The starting design was a nanobody set against a BON domain-containing protein from Burkholderiaceae.

Target sequence: MPTARSARRKPASAGRATGTAATRLSDAQIAAEATRRLAWDAAVPEHTVKVTVARGRVTLLGELQRDQQRSAALEDVTRLFGVTGVSDRIVVKAK

Starting nanobody sequence: QVQLQESGGGLVQAGGSLRLSCAVSGSNFNIYLMGWYRQAPGKQREFVASIFSSGGTDYRDSVKGRFTISRDNAKNTVYLQMNSLKPEDTAVYYCNALVSTRDNPGEYFLYWGQGTQVTVSS

Modelled complex:
Amino acid sequence: MPTARSARRKPASAGRATGTAATRLSDAQIAAEATRRLAWDAAVPEHTVKVTVARGRVTLLGELQRDQQRSAALEDVTRLFGVTGVSDRIVVKAK
Amino acid sequence: QVQLQESGGGLVQAGGSLRLSCAVSGSNFNIYLMGWYRQAPGKQREFVASIFSSGGTDYRDSVKGRFTISRDNAKNTVYLQMNSLKPEDTAVYYCNALVSTRDNPGEYFLYWGQGTQVTVSS
Repeated sequence: MPTARSARRKPASAGRATGTAATRLSDAQIAAEATRRLAWDAAVPEHTVKVTVARGRVTLLGELQRDQQRSAALEDVTRLFGVTGVSDRIVVKAK
Repeated sequence: QVQLQESGGGLVQAGGSLRLSCAVSGSNFNIYLMGWYRQAPGKQREFVASIFSSGGTDYRDSVKGRFTISRDNAKNTVYLQMNSLKPEDTAVYYCNALVSTRDNPGEYFLYWGQGTQVTVSS
């Protein structure tokens, strides 16, 4: 398990304090935010997972080396407001 | 169809404790990940804690050491033990679950509860 690889910092939705109720993200916003969170997550190697989104459903595509990396990717996208589900198309190759 | 039912919210004095519960009902499902989120008036919904079916947990920094997420696999129930409560913990707390069916193990669906109010008075 990647014990030395804590998340350096999780991206936040900075600048959301407009005084209005929280806004559900559009598909384009989910895709952009998911891509950013995956890029900043030390547990997910850069450029290994691609994201597409339709009607709040996130499809994850790519190749990873460990199940823990896959789990981190799934959790990253699940936390975005507007996500309704995830199609996991990640392949985990045993080392 | 999967349904989530939350309980345990209420009014509590600062420094006090509450335990939230979220029961998942339905058939033909496997729970992959459950979580707690909260939303205070005028603020965005924010992550509080999560737990994988395998037992791994994560917490928002501001609640670490005060809140503990746990689960009872036999009951398909997740708990959030909230200790040393502060007025800033006041919010509607929501649980969610990322769930799959046996027929499509890579296809997850995210279900939410309706929320339970937690009010911490000074």

Residues are numbered sequentially along each chain, without an antibody numbering scheme. All structures and binding outcomes here were computed, and none was measured.

The binder's CDR3 ran alongside a target strand, with G106, Y108 and L110 making backbone hydrogen bonds to target D88, V86 and T84, respectively. Binder E107 formed salt bridges with target R57 and R89, and F109 rested against R57. The other loops faced a target helix: binder Y32, L33, S50 and F52 covered the stretch from S71 to T78, and D58 paired with target R79. From the framework, F47 met target R79 and R45 met target F81.

Each trial was compared with the parent, the best design up to that point.

In trial 1, with Y108H in CDR3, the binder likely ranked below the parent. The tyrosine had lain against target L74, V86 and D88. Histidine kept the backbone hydrogen bonds but, of those residues, reached only V86, suggesting that a smaller, more polar ring covered the surface less well.

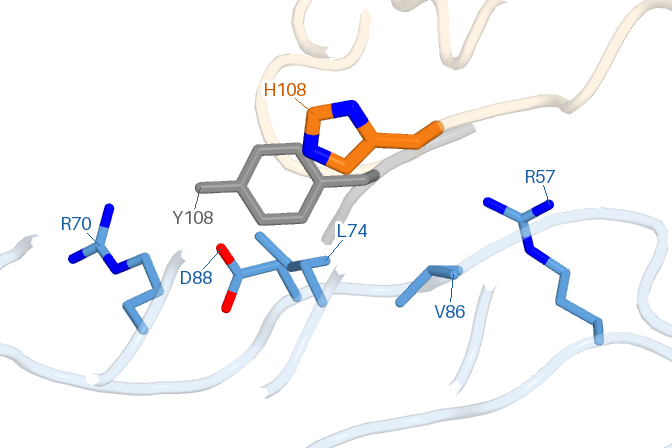
Y108H beside target L74, V86 and D88, with the old side chain gray, the new one orange and target residues blue. Here and below, any dashes link polar atoms that lie close in one sampled model; a bond that most other predictions lack is treated as absent in the text.

What F109Q did to predicted binding in trial 2 was improve it. The CDR3 phenylalanine had simply leaned on target R57, whereas glutamine hydrogen-bonded to R57 and the backbone of target T84. An amide can both accept and donate hydrogen bonds, which probably suited this polar spot. Although binder Y108 lost contact with target D88, the variant became the parent.

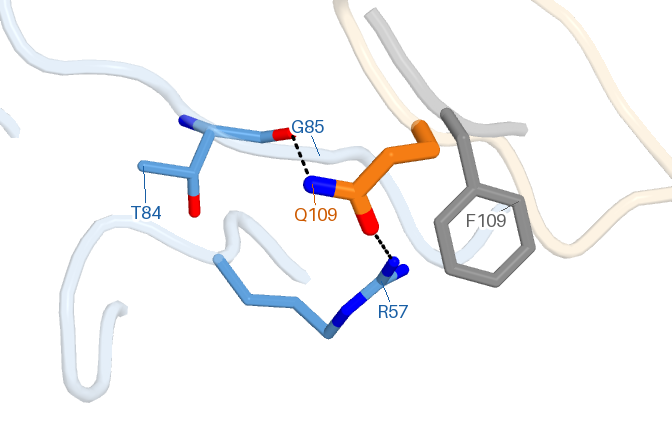
F109Q with target R57, T84 and G85.

The predicted result for E107L/Q109L in trial 3 was a large setback. Binder L107 lay against target R57 but gave up the salt bridges to R57 and R89 and a hydrogen bond to S87. L109 only grazed the target. Removing polar partners from around the arginines was a plausible cause, though the cost could not be divided between the substitutions.

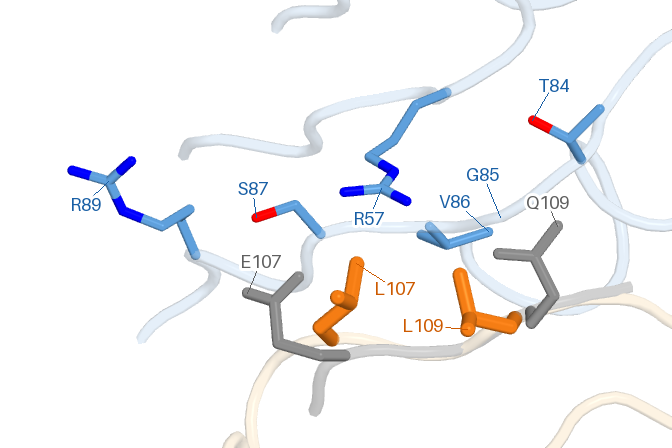
E107L/Q109L with target R57, T84, S87 and R89.

With G106N, trial 4 gave a binder that likely ranked alongside the parent. Asparagine preserved the backbone hydrogen bond to target D88 and added side-chain contact with it, and binder Y108 touched D88 again. There was evidently room for a side chain, but the extra contact brought no clear gain, and the parent stayed.

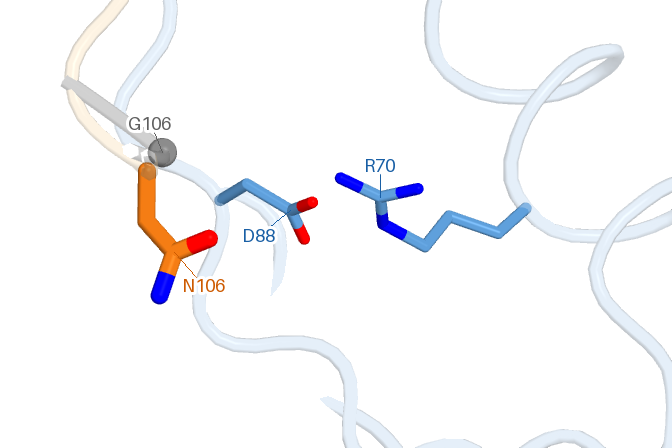
G106N near target R70 and D88.

In trial 5, D58V/L110D sharply reduced predicted binding, and the model could not place the binder reliably. In the parent, CDR2 residue D58 had formed a salt bridge with target R79, despite lying near the like-charged E75, and L110 had nestled against target T78 and T84. Valine could not pair with arginine, and aspartate put a charge where a hydrophobic side chain had fitted. Either could have been responsible.

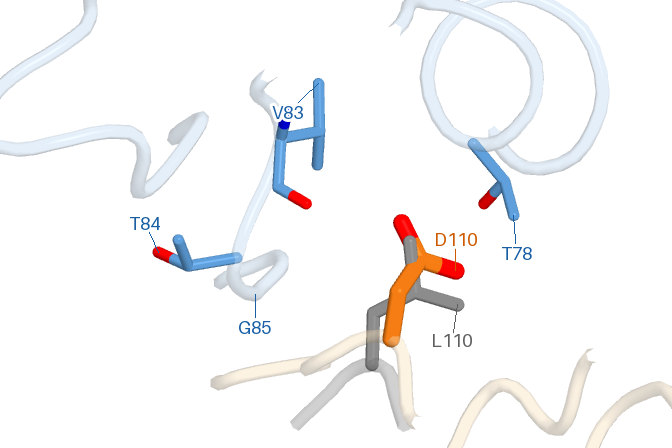
L110D laid onto the parent's pose, with target T78, V83 and T84.

Trial 6, Y32W/Q109S, was computed to be a major setback. In CDR1, tryptophan contacted target R70, S71 and L74 but lacked the tyrosine's hydrogen bond to S71. The short S109 still bonded to target R57 but no longer reached the T84 backbone. The binder shifted, and its Y37 lost contact with target R79. The lost hydrogen bonds may have mattered, but neither substitution was isolated.

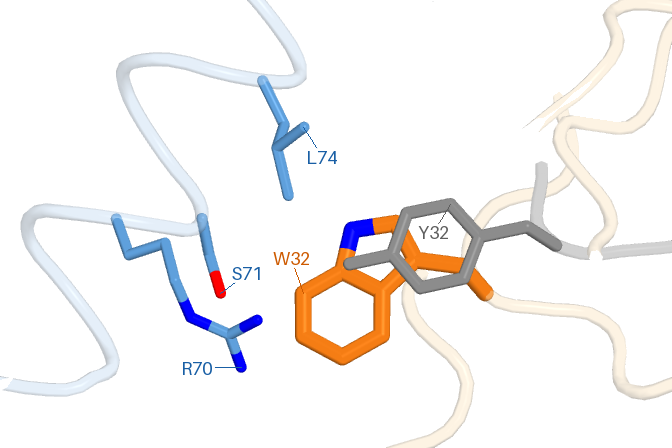
Y32W with target R70, S71 and L74.

Carrying Y108N in trial 7, the binder was expected to rank far below the parent. Asparagine retained the backbone hydrogen bonds and added a bond to the backbone of target V86, yet lost the ring's packing against L74 and V86. As with histidine, keeping the strand pairing did not seem to compensate for lost hydrophobic cover.

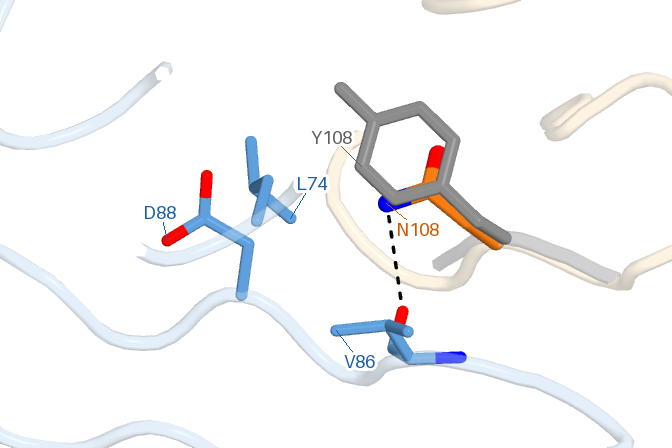
Y108N with target L74, V86 and D88.

The modelled effect of L33R/Y108V in trial 8 was a steep fall in binding, with the binder adopting a different pose. CDR1 residue L33 had sat against target E75 and T78, whereas arginine hydrogen-bonded to the backbone of target T78, L80 and V83. Binder V108 held on to target V86 but missed L74. The new bonds belonged to a rearranged complex and were no evidence that arginine suited the original site.

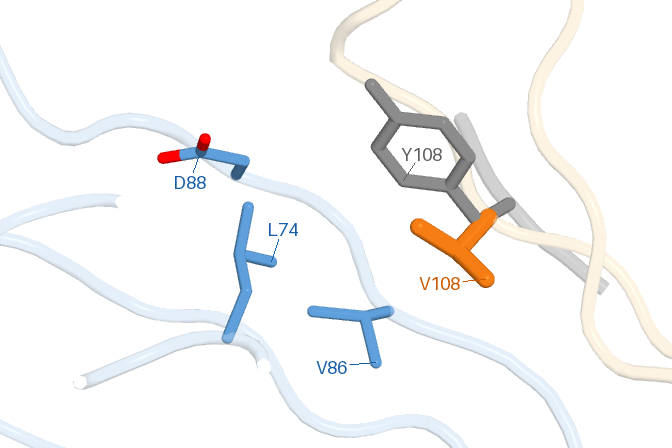
Y108V, from L33R/Y108V, with target L74, V86 and D88.

For N96D/Y108Q in trial 9, the prediction was a severe setback, with no dependable binding geometry. Binder N96, at the base of CDR3, had only brushed target T78, and aspartate introduced a charge there. Glutamine removed the ring at 108, which fitted the earlier losses, although D96 might also have contributed.

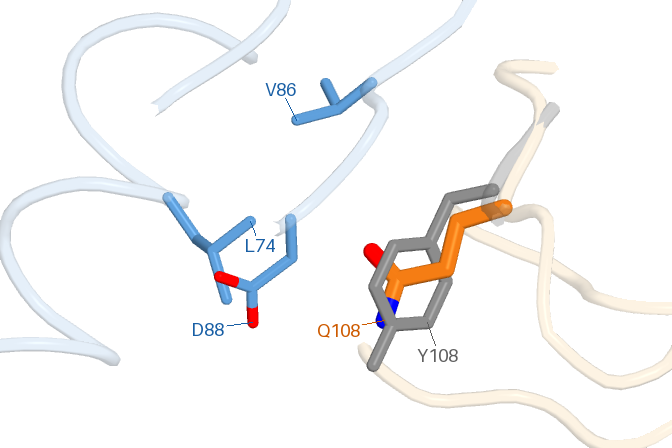
Y108Q laid onto the parent's pose, with target L74, V86 and D88.

With Y108V alone, in trial 10, the binder likely ranked far below the parent and had no trustworthy placement. Valine is hydrophobic and favors strands, but it was probably too short to span target L74 and V86 as tyrosine had. This substitution was thus enough for a large predicted loss without L33R.

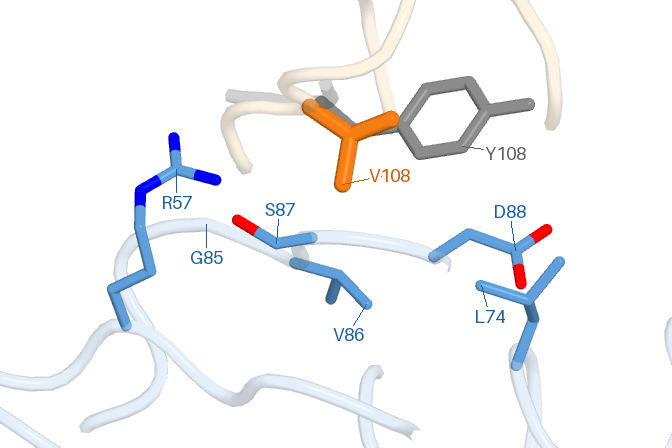
Y108V laid onto the parent's pose, with target L74 and the strand from G85 to D88.

What L98Q did to computed binding in trial 11 was reduce it greatly, leaving the pose uncertain. This CDR3 leucine had made only glancing contact with target T78 and V86, so its contacts did not explain the size of the loss. It may have supported the loop or sheltered nearby hydrophobic surfaces in a way that polar glutamine could not.

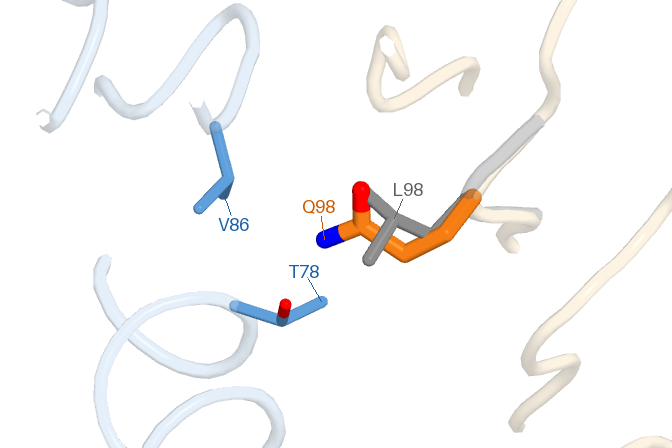
L98Q laid onto the parent's pose, with target T78 and V86.

Trial 12, F52I/L110D, amounted to a large predicted setback and gave no convincing complex. In CDR2, isoleucine replaced a ring that had rested on target S71 and E75, while aspartate again displaced the leucine beside target T78 and T84. Both variants containing L110D had fared badly, which cast suspicion on it, but it was never tested alone.

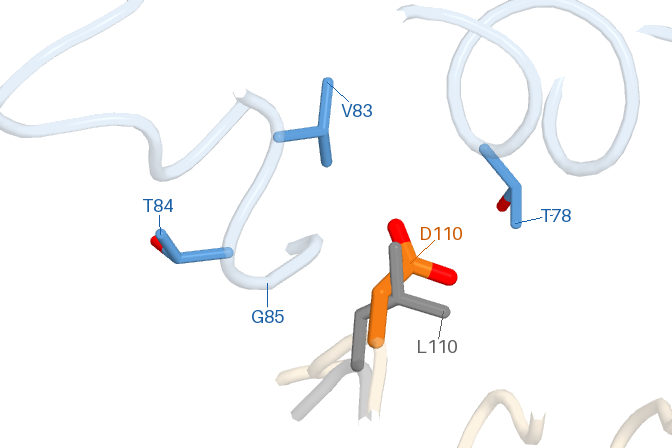
L110D, from F52I/L110D, laid onto the parent's pose near target T78, T84 and G85.

With L33V in trial 13, the binder was predicted to fall well below the parent. Leucine had reached target E75 and T78, but valine made no steady target contact, and the pose shifted. Being only one carbon smaller, valine kept the hydrophobic character, so reach and shape were the likely problem.

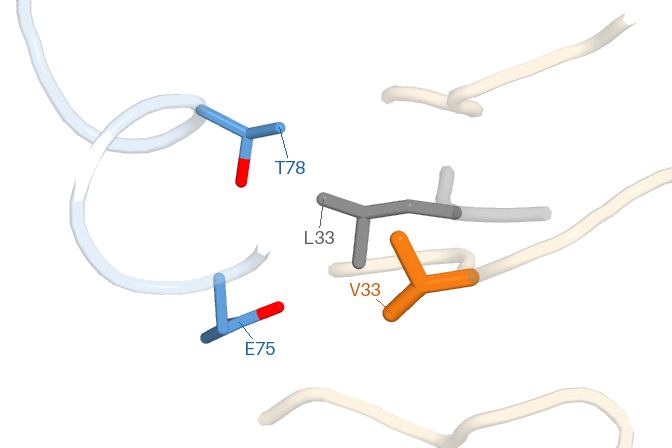
L33V with target E75 and T78.

In trial 14, L33W/Y108V cut predicted binding heavily, and no reliable pose emerged. Tryptophan put a much bulkier group where leucine had met the target helix, while valine again removed the ring over target L74 and V86. Since Y108V alone had done as badly, little could be learned about tryptophan at 33.

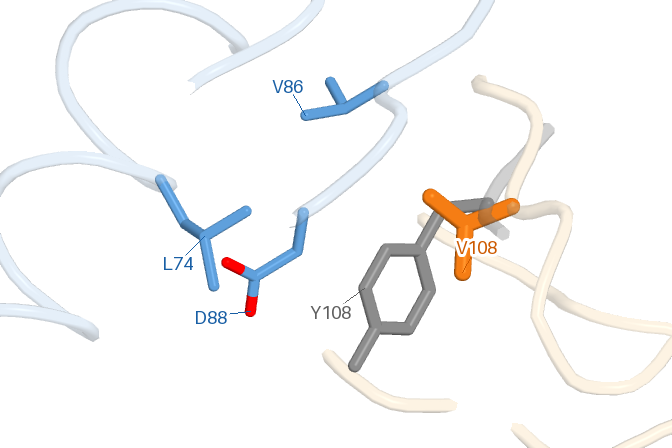
Y108V, from L33W/Y108V, laid onto the parent's pose near target L74, V86 and D88.

The computed verdict on Y32L/D58E in trial 15 was a large setback. Binder L32 kept contact with target L74 but could not hydrogen-bond to S71. E58 touched target R79 without forming the salt bridge and remained near E75, so conserving the charge had not conserved the interaction. The pose moved, bringing binder L52's predecessor-free change nowhere into play but drawing F52 onto target L74, while binder Y37, R45 and L110 lost contact with target R79, F81 and T78, respectively. Either substitution could have driven the shift.

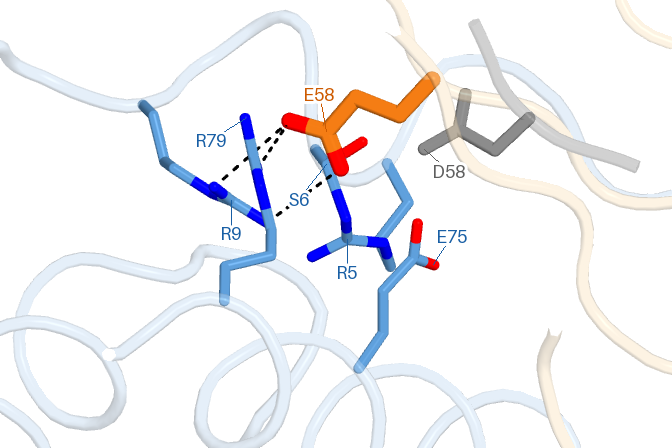
D58E with target R5, E75 and R79.

With Y32F/S50Y in trial 16, the binder likely ranked far beneath the parent, and its placement was unresolved. Phenylalanine lacked the hydroxyl that had bonded to target S71, and tyrosine may have crowded the small CDR2 site facing the target helix. Every variant that replaced Y32 had lost ground, but each also carried a second substitution.

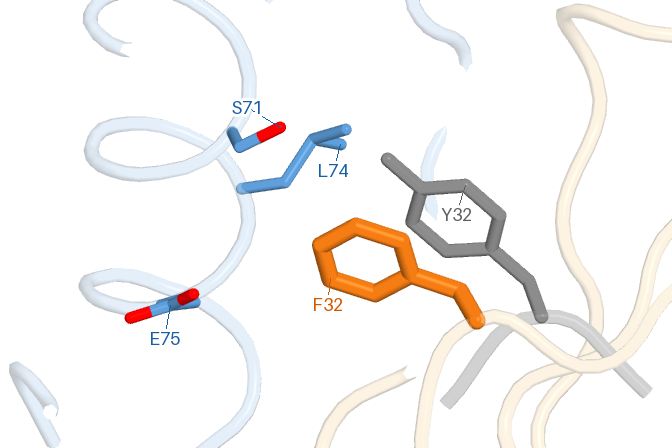
Y32F laid onto the parent's pose, with target S71, L74 and E75.

The expected effect of E107W/Y108E in trial 17 was a drastic reduction in binding, again without a credible pose. The pair reversed the parent's pattern of an acid followed by an aromatic. Neighboring side chains in a strand point opposite ways, so the ring would have faced target R57 and R89, and the acid L74, V86 and the like-charged D88. Both placements looked unsuitable.

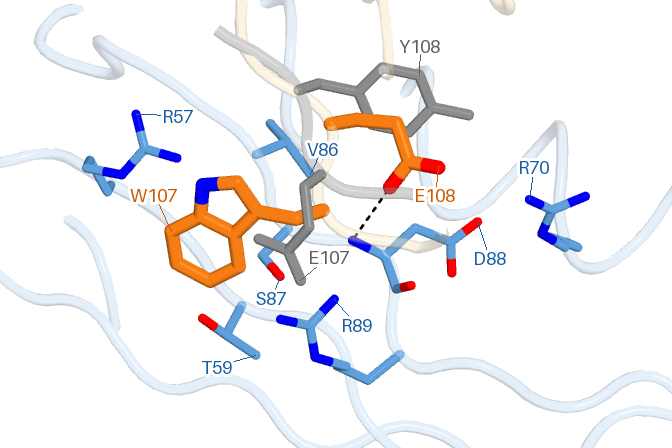
E107W/Y108E laid onto the parent's pose, with target R57, V86, D88 and R89.

For F52L/G106N in trial 18, the prediction was an improvement, and the variant became the parent. Leucine met target S71 and E75 just as phenylalanine had, and N106 again lay against target D88 with its backbone hydrogen bond intact. Binder S50 gained a hydrogen bond to target R79, and Y108 regained contact with D88. Because G106N alone had been neutral, the gain probably came from F52L or from the combination. The smaller side chain may have let CDR2 settle more favorably against the helix.

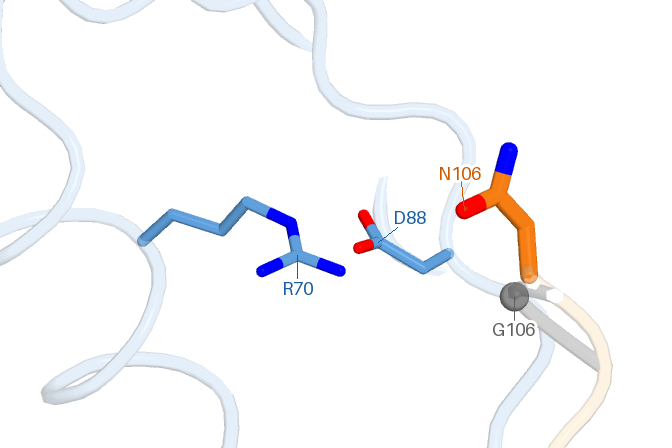
G106N, from F52L/G106N, with target R70 and D88.

The best design overall therefore carried F52L/G106N/F109Q. It was predicted to bind far better than the starting design, and its interface was modelled with confidence.

Final sequence: QVQLQESGGGLVQAGGSLRLSCAVSGSNFNIYLMGWYRQAPGKQREFVASILSSGGTDYRDSVKGRFTISRDNAKNTVYLQMNSLKPEDTAVYYCNALVSTRDNPNEYQLYWGQGTQVTVSS

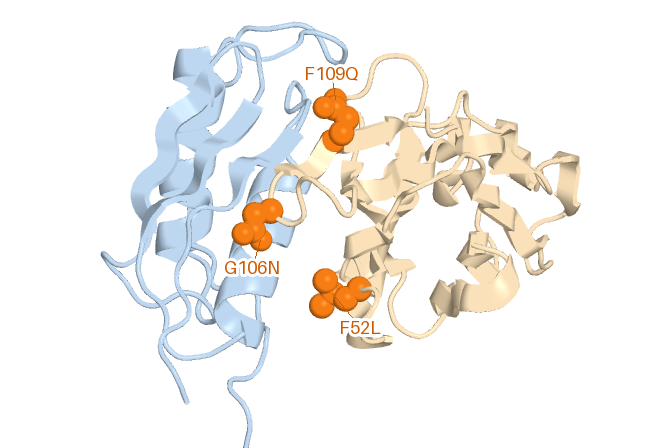
The whole final complex, with the target pale blue, the binder pale orange and the side chains that differ from the start as orange spheres.

Against this target, the predictions favored a CDR3 paired through its backbone with target T84 to D88, with side chains matched to each face of that strand. On the hydrophobic side, binder position 108 called for a large aromatic over target L74 and V86, and tyrosine outperformed every replacement tried. Leucine was preferred to glutamine at 98 and, on less direct evidence, to aspartate at 110. Toward target R57, the favored residues were polar: glutamate at 107 and a glutamine at 109 long enough to reach the T84 backbone as well. Position 106 accepted glycine or asparagine.

Along the target helix, the predictions favored leucine at binder positions 33 and 52, the latter seen only together with N106. The best design also kept Y32 bonded to target R70 and S71, and S50 and D58 engaging R79, though these positions were changed only in pairs. The changes to avoid were shrinking 33 or 108, making the hydrophobic CDR3 positions polar or charged, and stripping away the polar partners of the target's arginines.